The binder, a nanobody, covered the outer face of a β-sheet on a thioesterase from Actinomycetota. This surface runs from the N-terminal strand across its neighbors, mixing threonines and glutamines with exposed valines and leucines.

Target sequence: MIETASVTHVVTADDTALALGSGDLEVLATPRVLAWIEEATCAALDLQPGQTSVGTRVDLEHLAASPVGAEVTATATVLLTDGRLVRFQVVAQDASGTLLASGEVRRVVVDRERFLSRITPVGD

Starting binder sequence: QVQLVESGGGVVQPGRSLRLSCAASGFTFDNRVLGWYRQAPGKQRELVASIITNIDLTNYADSVKGRFTISRDNSKNTMYLQMNSLKPEDTAVYYCATFPILRGRGRSYGHWGQGTQVTVSS

Backbone model:
Amino acid sequence: MIETASVTHVVTADDTALALGSGDLEVLATPRVLAWIEEATCAALDLQPGQTSVGTRVDLEHLAASPVGAEVTATATVLLTDGRLVRFQVVAQDASGTLLASGEVRRVVVDRERFLSRITPVGD
Amino acid sequence: QVQLVESGGGVVQPGRSLRLSCAASGFTFDNRVLGWYRQAPGKQRELVASIITNIDLTNYADSVKGRFTISRDNSKNTMYLQMNSLKPEDTAVYYCATFPILRGRGRSYGHWGQGTQVTVSS
């Protein structure tokens, strides 16, 4: 079954380029838009117990600035599943439905414990 | 009570065109993801084209870019897939589907049509 999911957030001072260090303006940061988009991609997945997903590719155009207080909805729609790889069409819109960002995200579905076991802990 | 009914499928020669229609009832197209999907024998169903209705943002599978166009007519509560330069590999059952866009964190179940067969052969 092909799935879509959305998440909605209101921009706070902590979400700005200034706050995140990705720029010097008090407007919604591109990395924060991506985080909300990835939240939607996670919500769109039907994972089995013990599975998770990891992002592997992002192609994103951030098209409009959003001030603190703006309501932003990120939507992810599954385009294609190819084995463990899932491709999403993604978009972010403001409260009026104006396009703020669009693009494609790829995630890979993995076994949680196996994935974590391959990561070397810092300080070992 | 949401219903989607596809029409316009058929048998055509390579290089020809078809236009599929998807008539909707029980909802309006406001703030939705609308899509055309296809399934060939022995293959998984795949997205062919989609549109986010309040901004008319479209997306296409790589295999159909430049050949297929999704569109809609809100006055007829109908969406369309114009399929130009058809190839044998476009042979499939074509489905329309719709998904609401939700406020807050959430998912929606899709509503699907019954499908219409498109066959491209000499």

All structures here were computed rather than measured, and each change in binding reflects how a structure prediction model rated the variant's interface. Residues are numbered sequentially along each chain, not by an antibody scheme.

In the starting model, the binder's CDR3 lay along the target's N-terminal strand, making backbone hydrogen bonds to it. CDR2 covered target Q89, V91 and L99, and the binder's framework L47 rested against target L79.

## Variant 1: P100->L + G106->I

In CDR3, P100 grazed target T4, and G106 paired backbone to backbone with target S6. The variant ranked lower than the start and could not be placed with confidence. A branched side chain may have disturbed the pairing, or the loop may have needed proline's rigidity.

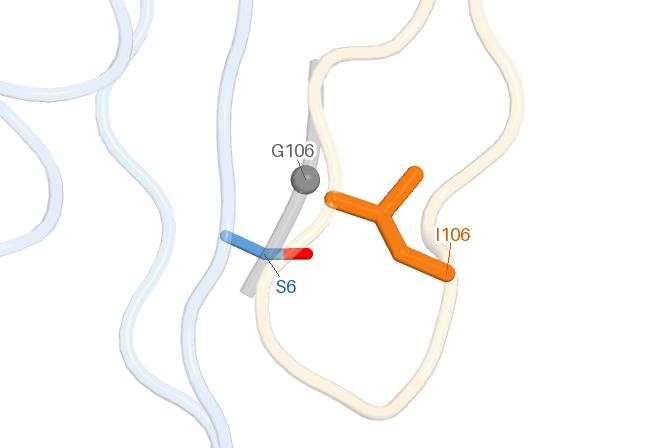
G106->I beside target S6, with the old residue in gray, the new one in orange and the target in blue. These views use one predicted model apiece and draw its polar contacts as dashes; the discussion ignores those that don't recur across predictions.

## Variant 2: I52->L + L57->Y

In CDR2, I52 lay against target V91, while L57 brushed target Q89 and S102. Predicted binding was essentially unchanged, and the starting design was kept. L52 still met target V91, and Y57 spread over target V91, L99 and S102. The contacts did not explain why this extra coverage brought no gain.

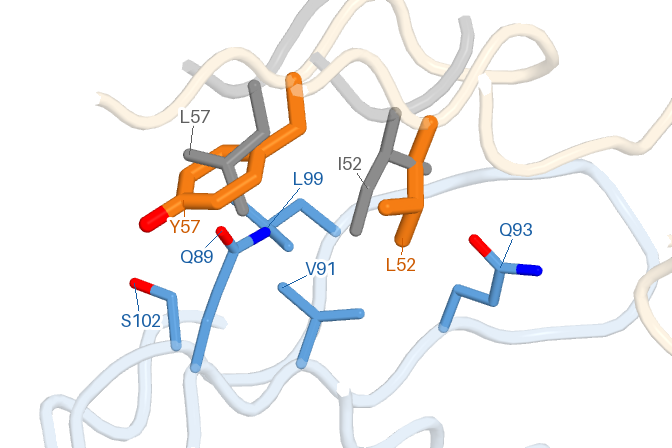
I52->L + L57->Y facing target Q89, V91, L99 and S102.

## Variant 3: N54->S + R103->H

N54 of CDR2 lightly contacted target Q93 and G97, and R103 of CDR3 formed a salt bridge with target E71. This pair scored below the start. No reliable binding mode emerged, so loss of the salt bridge was only a possible cause, inseparable from the CDR2 substitution.

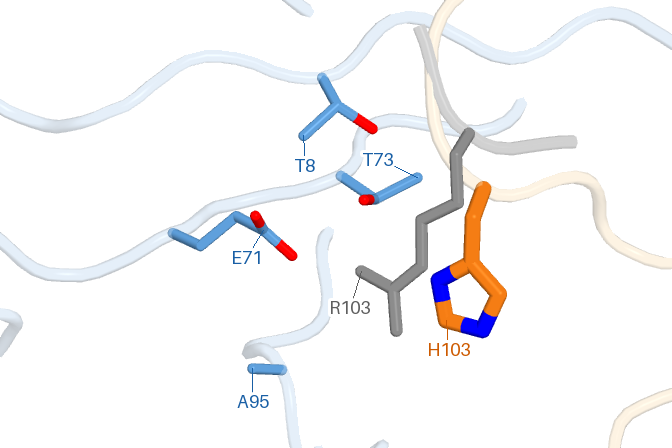
R103->H near target T8, E71, T73 and A95.

## Variant 4: I55->Y + S108->G

I55 of CDR2 sat against target L99, and S108 of CDR3 shared a backbone hydrogen bond with target T4. The modelled interface improved, making this the best design so far.

Y55 kept the contact with target L99 and added hydrogen bonds to target Q93 and the G97 backbone, while G108 paired with both target E3 and T4. The binder's framework Y37 engaged target L79, and its P100 backbone bonded to target T4, although its I52 and F99 eased away from target V91 and T4, respectively. Tyrosine plausibly suited a hydrophobic patch with a polar rim, and glycine may have let the backbones align more closely. Either could have supplied the gain.

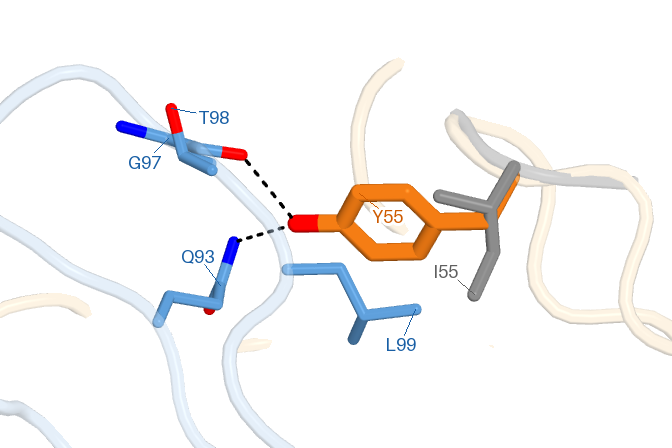
I55->Y among target Q93, G97, T98 and L99, with the old binder laid onto the new pose.

## Variant 5: R105->Y + Y109->M

In CDR3, R105 leaned on target V7 and formed a salt bridge with target E39, while Y109 covered target M1 and I2. The variant ranked about level with variant 4, which stayed in place. Y105 retained the contact with target V7, and M109 only skimmed target M1. Neither the salt bridge nor the ring at binder position 109 appeared essential.

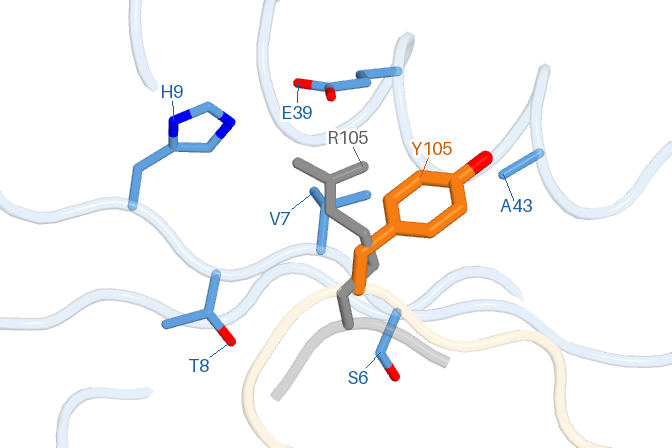
R105->Y beside target V7, T8 and E39.

## Variant 6: F99->R + G104->E

F99 of CDR3 rested on target E3 and T77, and the G104 backbone bonded to target S6. Predicted binding was sharply reduced relative to variant 4, leaving no trustworthy pose. Although target E3 offered arginine a possible partner, the site may have needed a flat aromatic surface. The new glutamate could also have been unwelcome near the target's acidic residues.

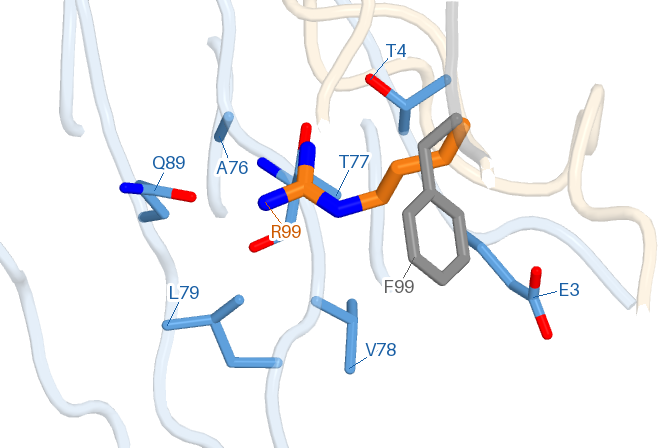
F99->R near target E3, T4 and T77, with the variant laid onto the earlier design's pose.

## Variant 7: R103->L + Y109->N

In the best design so far, R103 hydrogen-bonded to the backbone of target A95, and Y109 lay over target M1 and I2. Replacing both was computed to be roughly neutral, and neither substitution was kept. L103 made only glancing contact with target Q93, as did N109 with the target's N-terminus, suggesting that both positions were peripheral in this pose.

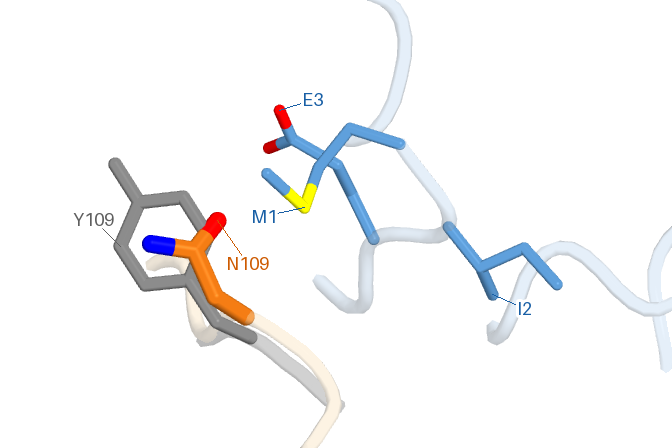
Y109->N alongside target M1, I2 and E3.

## Variant 8: Y55->A + Y109->P

The binder's Y55 bridged target Q93, G97 and L99, while its Y109 covered the target's N-terminus. The modelled interface deteriorated against variant 4, and the binder's placement became uncertain. Since other substitutions at binder position 109 had been tolerated, removal of the Y55 ring was the likelier cause, though proline might have contributed.

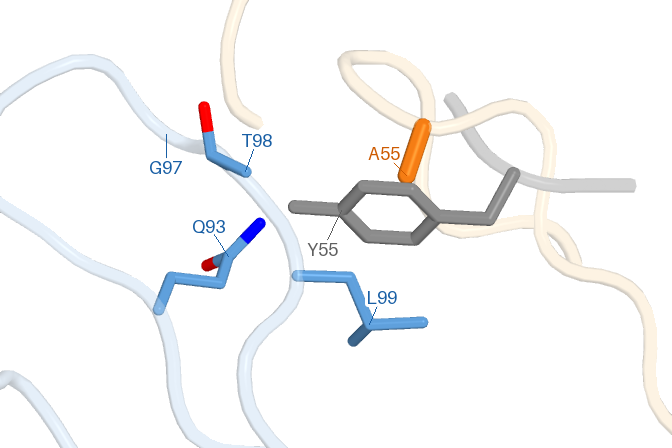
Y55->A opposite target Q93, G97, T98 and L99.

## Variant 9: Y55->K + N59->P

Both substitutions fell in CDR2, where Y55 held target Q93, G97 and L99, and N59 just reached target L79, Q89 and E104. The variant ranked lower than variant 4, with no dependable pose. Lysine probably made a poor stand-in for a ring lying against leucine, and proline, which lacks a backbone NH, may have distorted the binder's own strand.

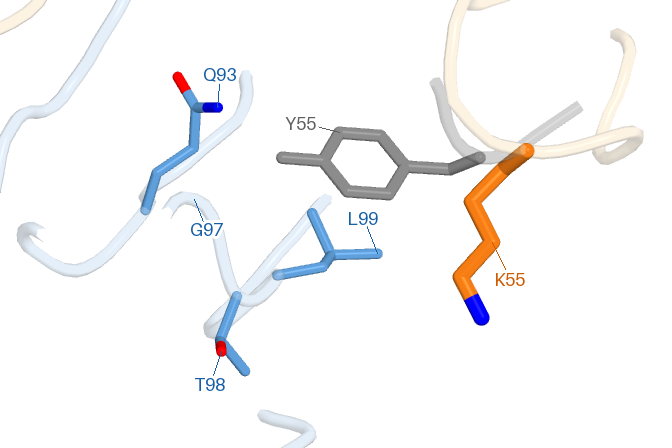
Y55->K near target Q93, G97 and L99, with the variant laid onto the earlier design's pose.

## Variant 10: Y55->F + R103->N

The binder's Y55 contacted target L99 and hydrogen-bonded to target Q93 and G97, and its R103 bonded to the backbone of target A95. The variant scored about the same as variant 4 and was not adopted. F55 kept only the contact with target L99, while N103 found a hydrogen bond to target Q93. The ring therefore seemed more important than its hydroxyl, unless the asparagine compensated.

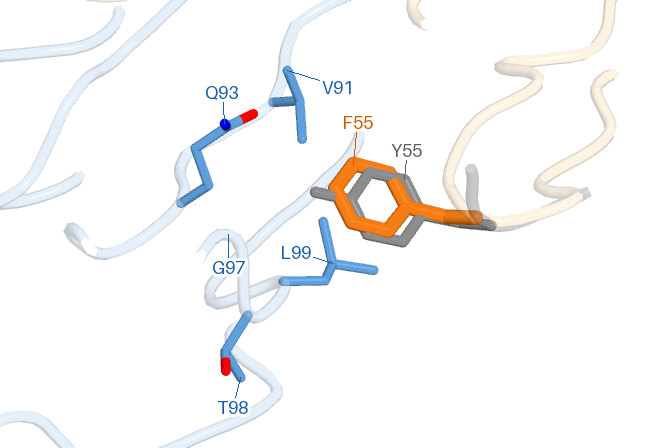
Y55->F beside target V91, Q93, G97 and L99.

## Variant 11: S50->G + L57->Y

In CDR2, S50 was in marginal contact with target Q89, and L57 sat against target L99. The pair was computed to be unfavorable relative to variant 4, and the complex was too uncertain to read contacts from. Y57 had been tolerated in variant 2, which hinted that glycine loosened the base of CDR2, but the tyrosine now had different neighbors and might have crowded them.

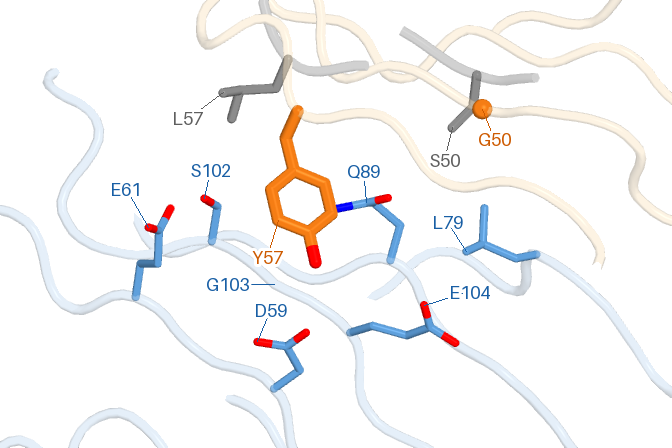
S50->G + L57->Y facing target L79, Q89, S102 and E104.

## Variant 12: I52->F + I101->V

I52 of CDR2 now rested on target Q89, and I101 of CDR3 on target T75. Predicted binding hardly moved, so variant 4 remained the best design so far. F52 reached target V91, V101 stayed on target T75, and the binder's W112 met target E3. Both substituted positions appeared to accept hydrophobic side chains of differing size.

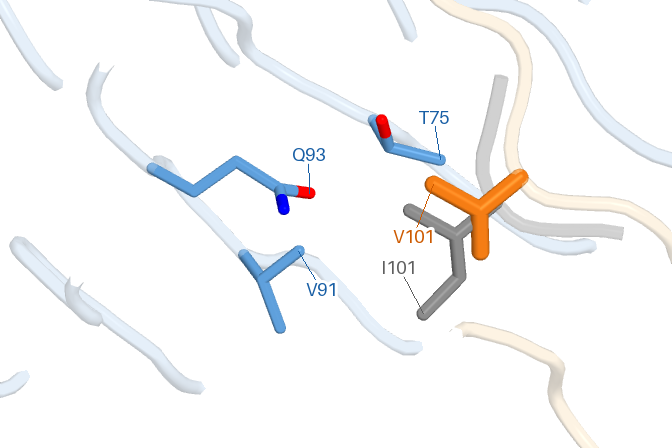
I101->V next to target T75, V91 and Q93.

## Variant 13: V33->I + Y109->P

V33 of CDR1 grazed target T77 and Q89, and Y109 of CDR3 lay on target M1 and I2. The result ranked alongside variant 4 without replacing it. I33 made only light contacts, and P109 had no persistent partner. Other contacts were reshuffled, with the hydrogen bond to the target L79 backbone passing from the binder's Y37 to its L47. Tolerance of proline here strengthened the case that Y55->A had hurt variant 8.

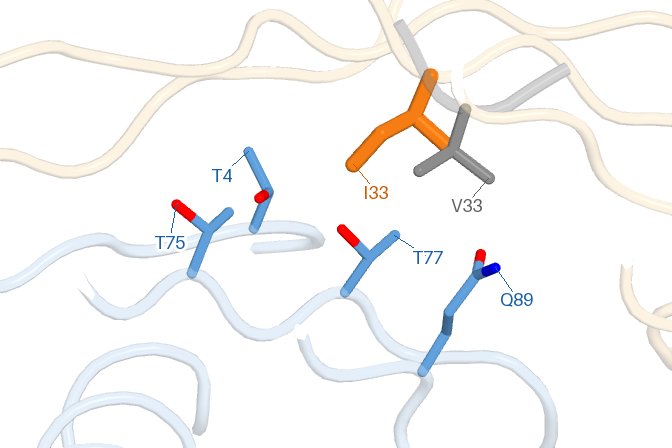
V33->I near target T4, T75, T77 and Q89.

## Variant 14: F99->W + G104->Q

In CDR3, F99 lay against target E3 and T77, and G104 made a backbone hydrogen bond to target S6. Predicted binding was greatly improved over variant 4, and this became the best design so far.

W99 covered target E3, T4 and T77 and also hydrogen-bonded to E3. Q104 preserved the bond to target S6, while the binder's L102 and R103 gained backbone hydrogen bonds to target T75 and T73, respectively. The indole, with its broader face and NH donor, was the likely source of the gain, although it was not tested alone.

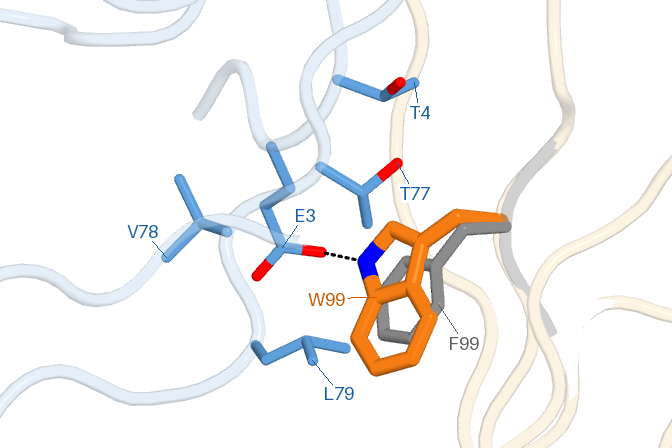
F99->W among target E3, T4, T77, V78 and L79.

## Variant 15: W99->Y + R105->Q

The binder's W99 engaged target E3, T4 and T77. Its R105 touched target V7, bonded through its backbone to target T8 and formed a salt bridge with target E39. The variant scored below variant 14.

Y99 still lay on target E3 and T77 but lacked the hydrogen bond and the T4 contact. Q105 lost only the salt bridge, and the binder's Q104 and G106 gave up backbone bonds to target S6. Because that salt bridge had seemed dispensable in variant 5, losing the indole was the more plausible explanation.

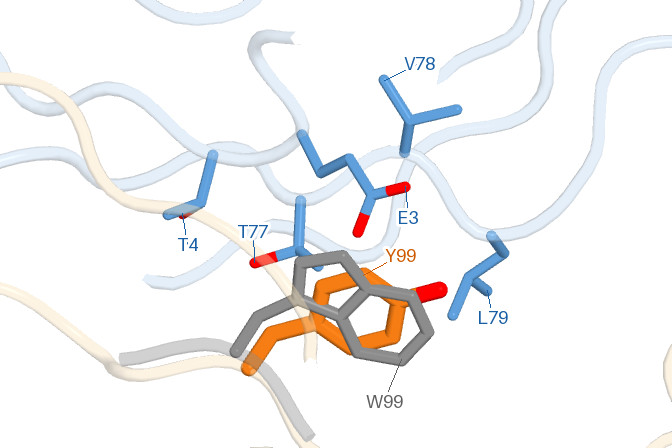
W99->Y among target E3, T4, T77, V78 and L79.

## Variant 16: S50->V + R105->T

S50 of CDR2 brushed target L79, and R105 of CDR3 contacted target V7, T8 and E39. The variant ranked higher than variant 14, and both substitutions were kept.

V50 lightly touched target L79 and Q89. T105 gave up the salt bridge but retained the contacts with target V7 and T8, adding a hydrogen bond to the T8 backbone. The binder's L102 and Q104 lost their hold on target S6, and L102 its bond to target T75. Threonine's short reach may have suited the adjacent strand, and both new residues favor extended backbone, but their contributions could not be separated.

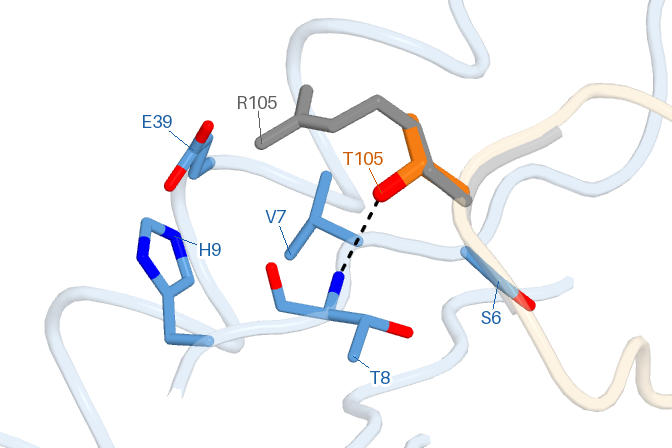
R105->T beside target S6, V7, T8, H9 and E39.

## The resulting design

Variant 16 was the best overall, ranking far higher than the start with a confidently predicted interface. It carried S50->V + I55->Y + F99->W + G104->Q + R105->T + S108->G.

Final binder sequence: QVQLVESGGGVVQPGRSLRLSCAASGFTFDNRVLGWYRQAPGKQRELVAVIITNYDLTNYADSVKGRFTISRDNSKNTMYLQMNSLKPEDTAVYYCATWPILRQTGRGYGHWGQGTQVTVSS

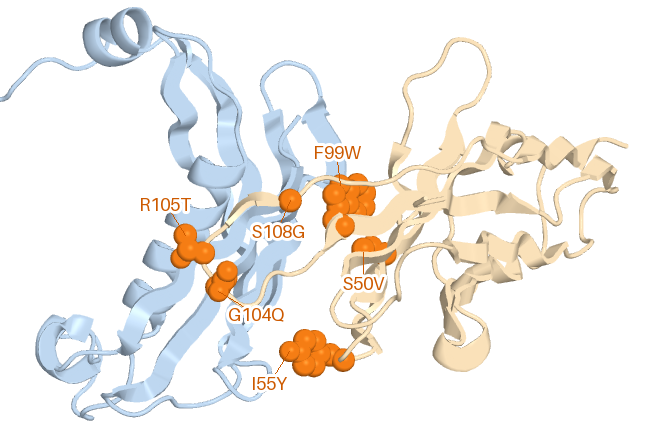
The whole final complex, with the target in pale blue, the binder in pale orange and the side chains that differ from the start as orange spheres.

## What this target wants from a binder

The predictions favored a CDR3 that hydrogen-bonded along the target's N-terminal strand, from E3 to T8, with threonine at binder position 105 and glycines at 106 and 108. They also favored two aromatic anchors on the binder: tryptophan at 99, over target E3, T4 and T77, and tyrosine or phenylalanine at 55, against target L99. Hydrophobic side chains at binder positions 52, 57 and 101 covered the sheet nearby, while framework Y37 and L47 held target L79.

Binder positions 103 and 109 accepted varied side chains, and the final interface needed no salt bridge. With the caveat that every substitution was tested in a pair, the predictions argued against a small or charged residue at binder position 55, charges at 99 and 104, and backbone-altering changes such as glycine at 50, proline at 59, or replacing P100 and G106 with bulky residues.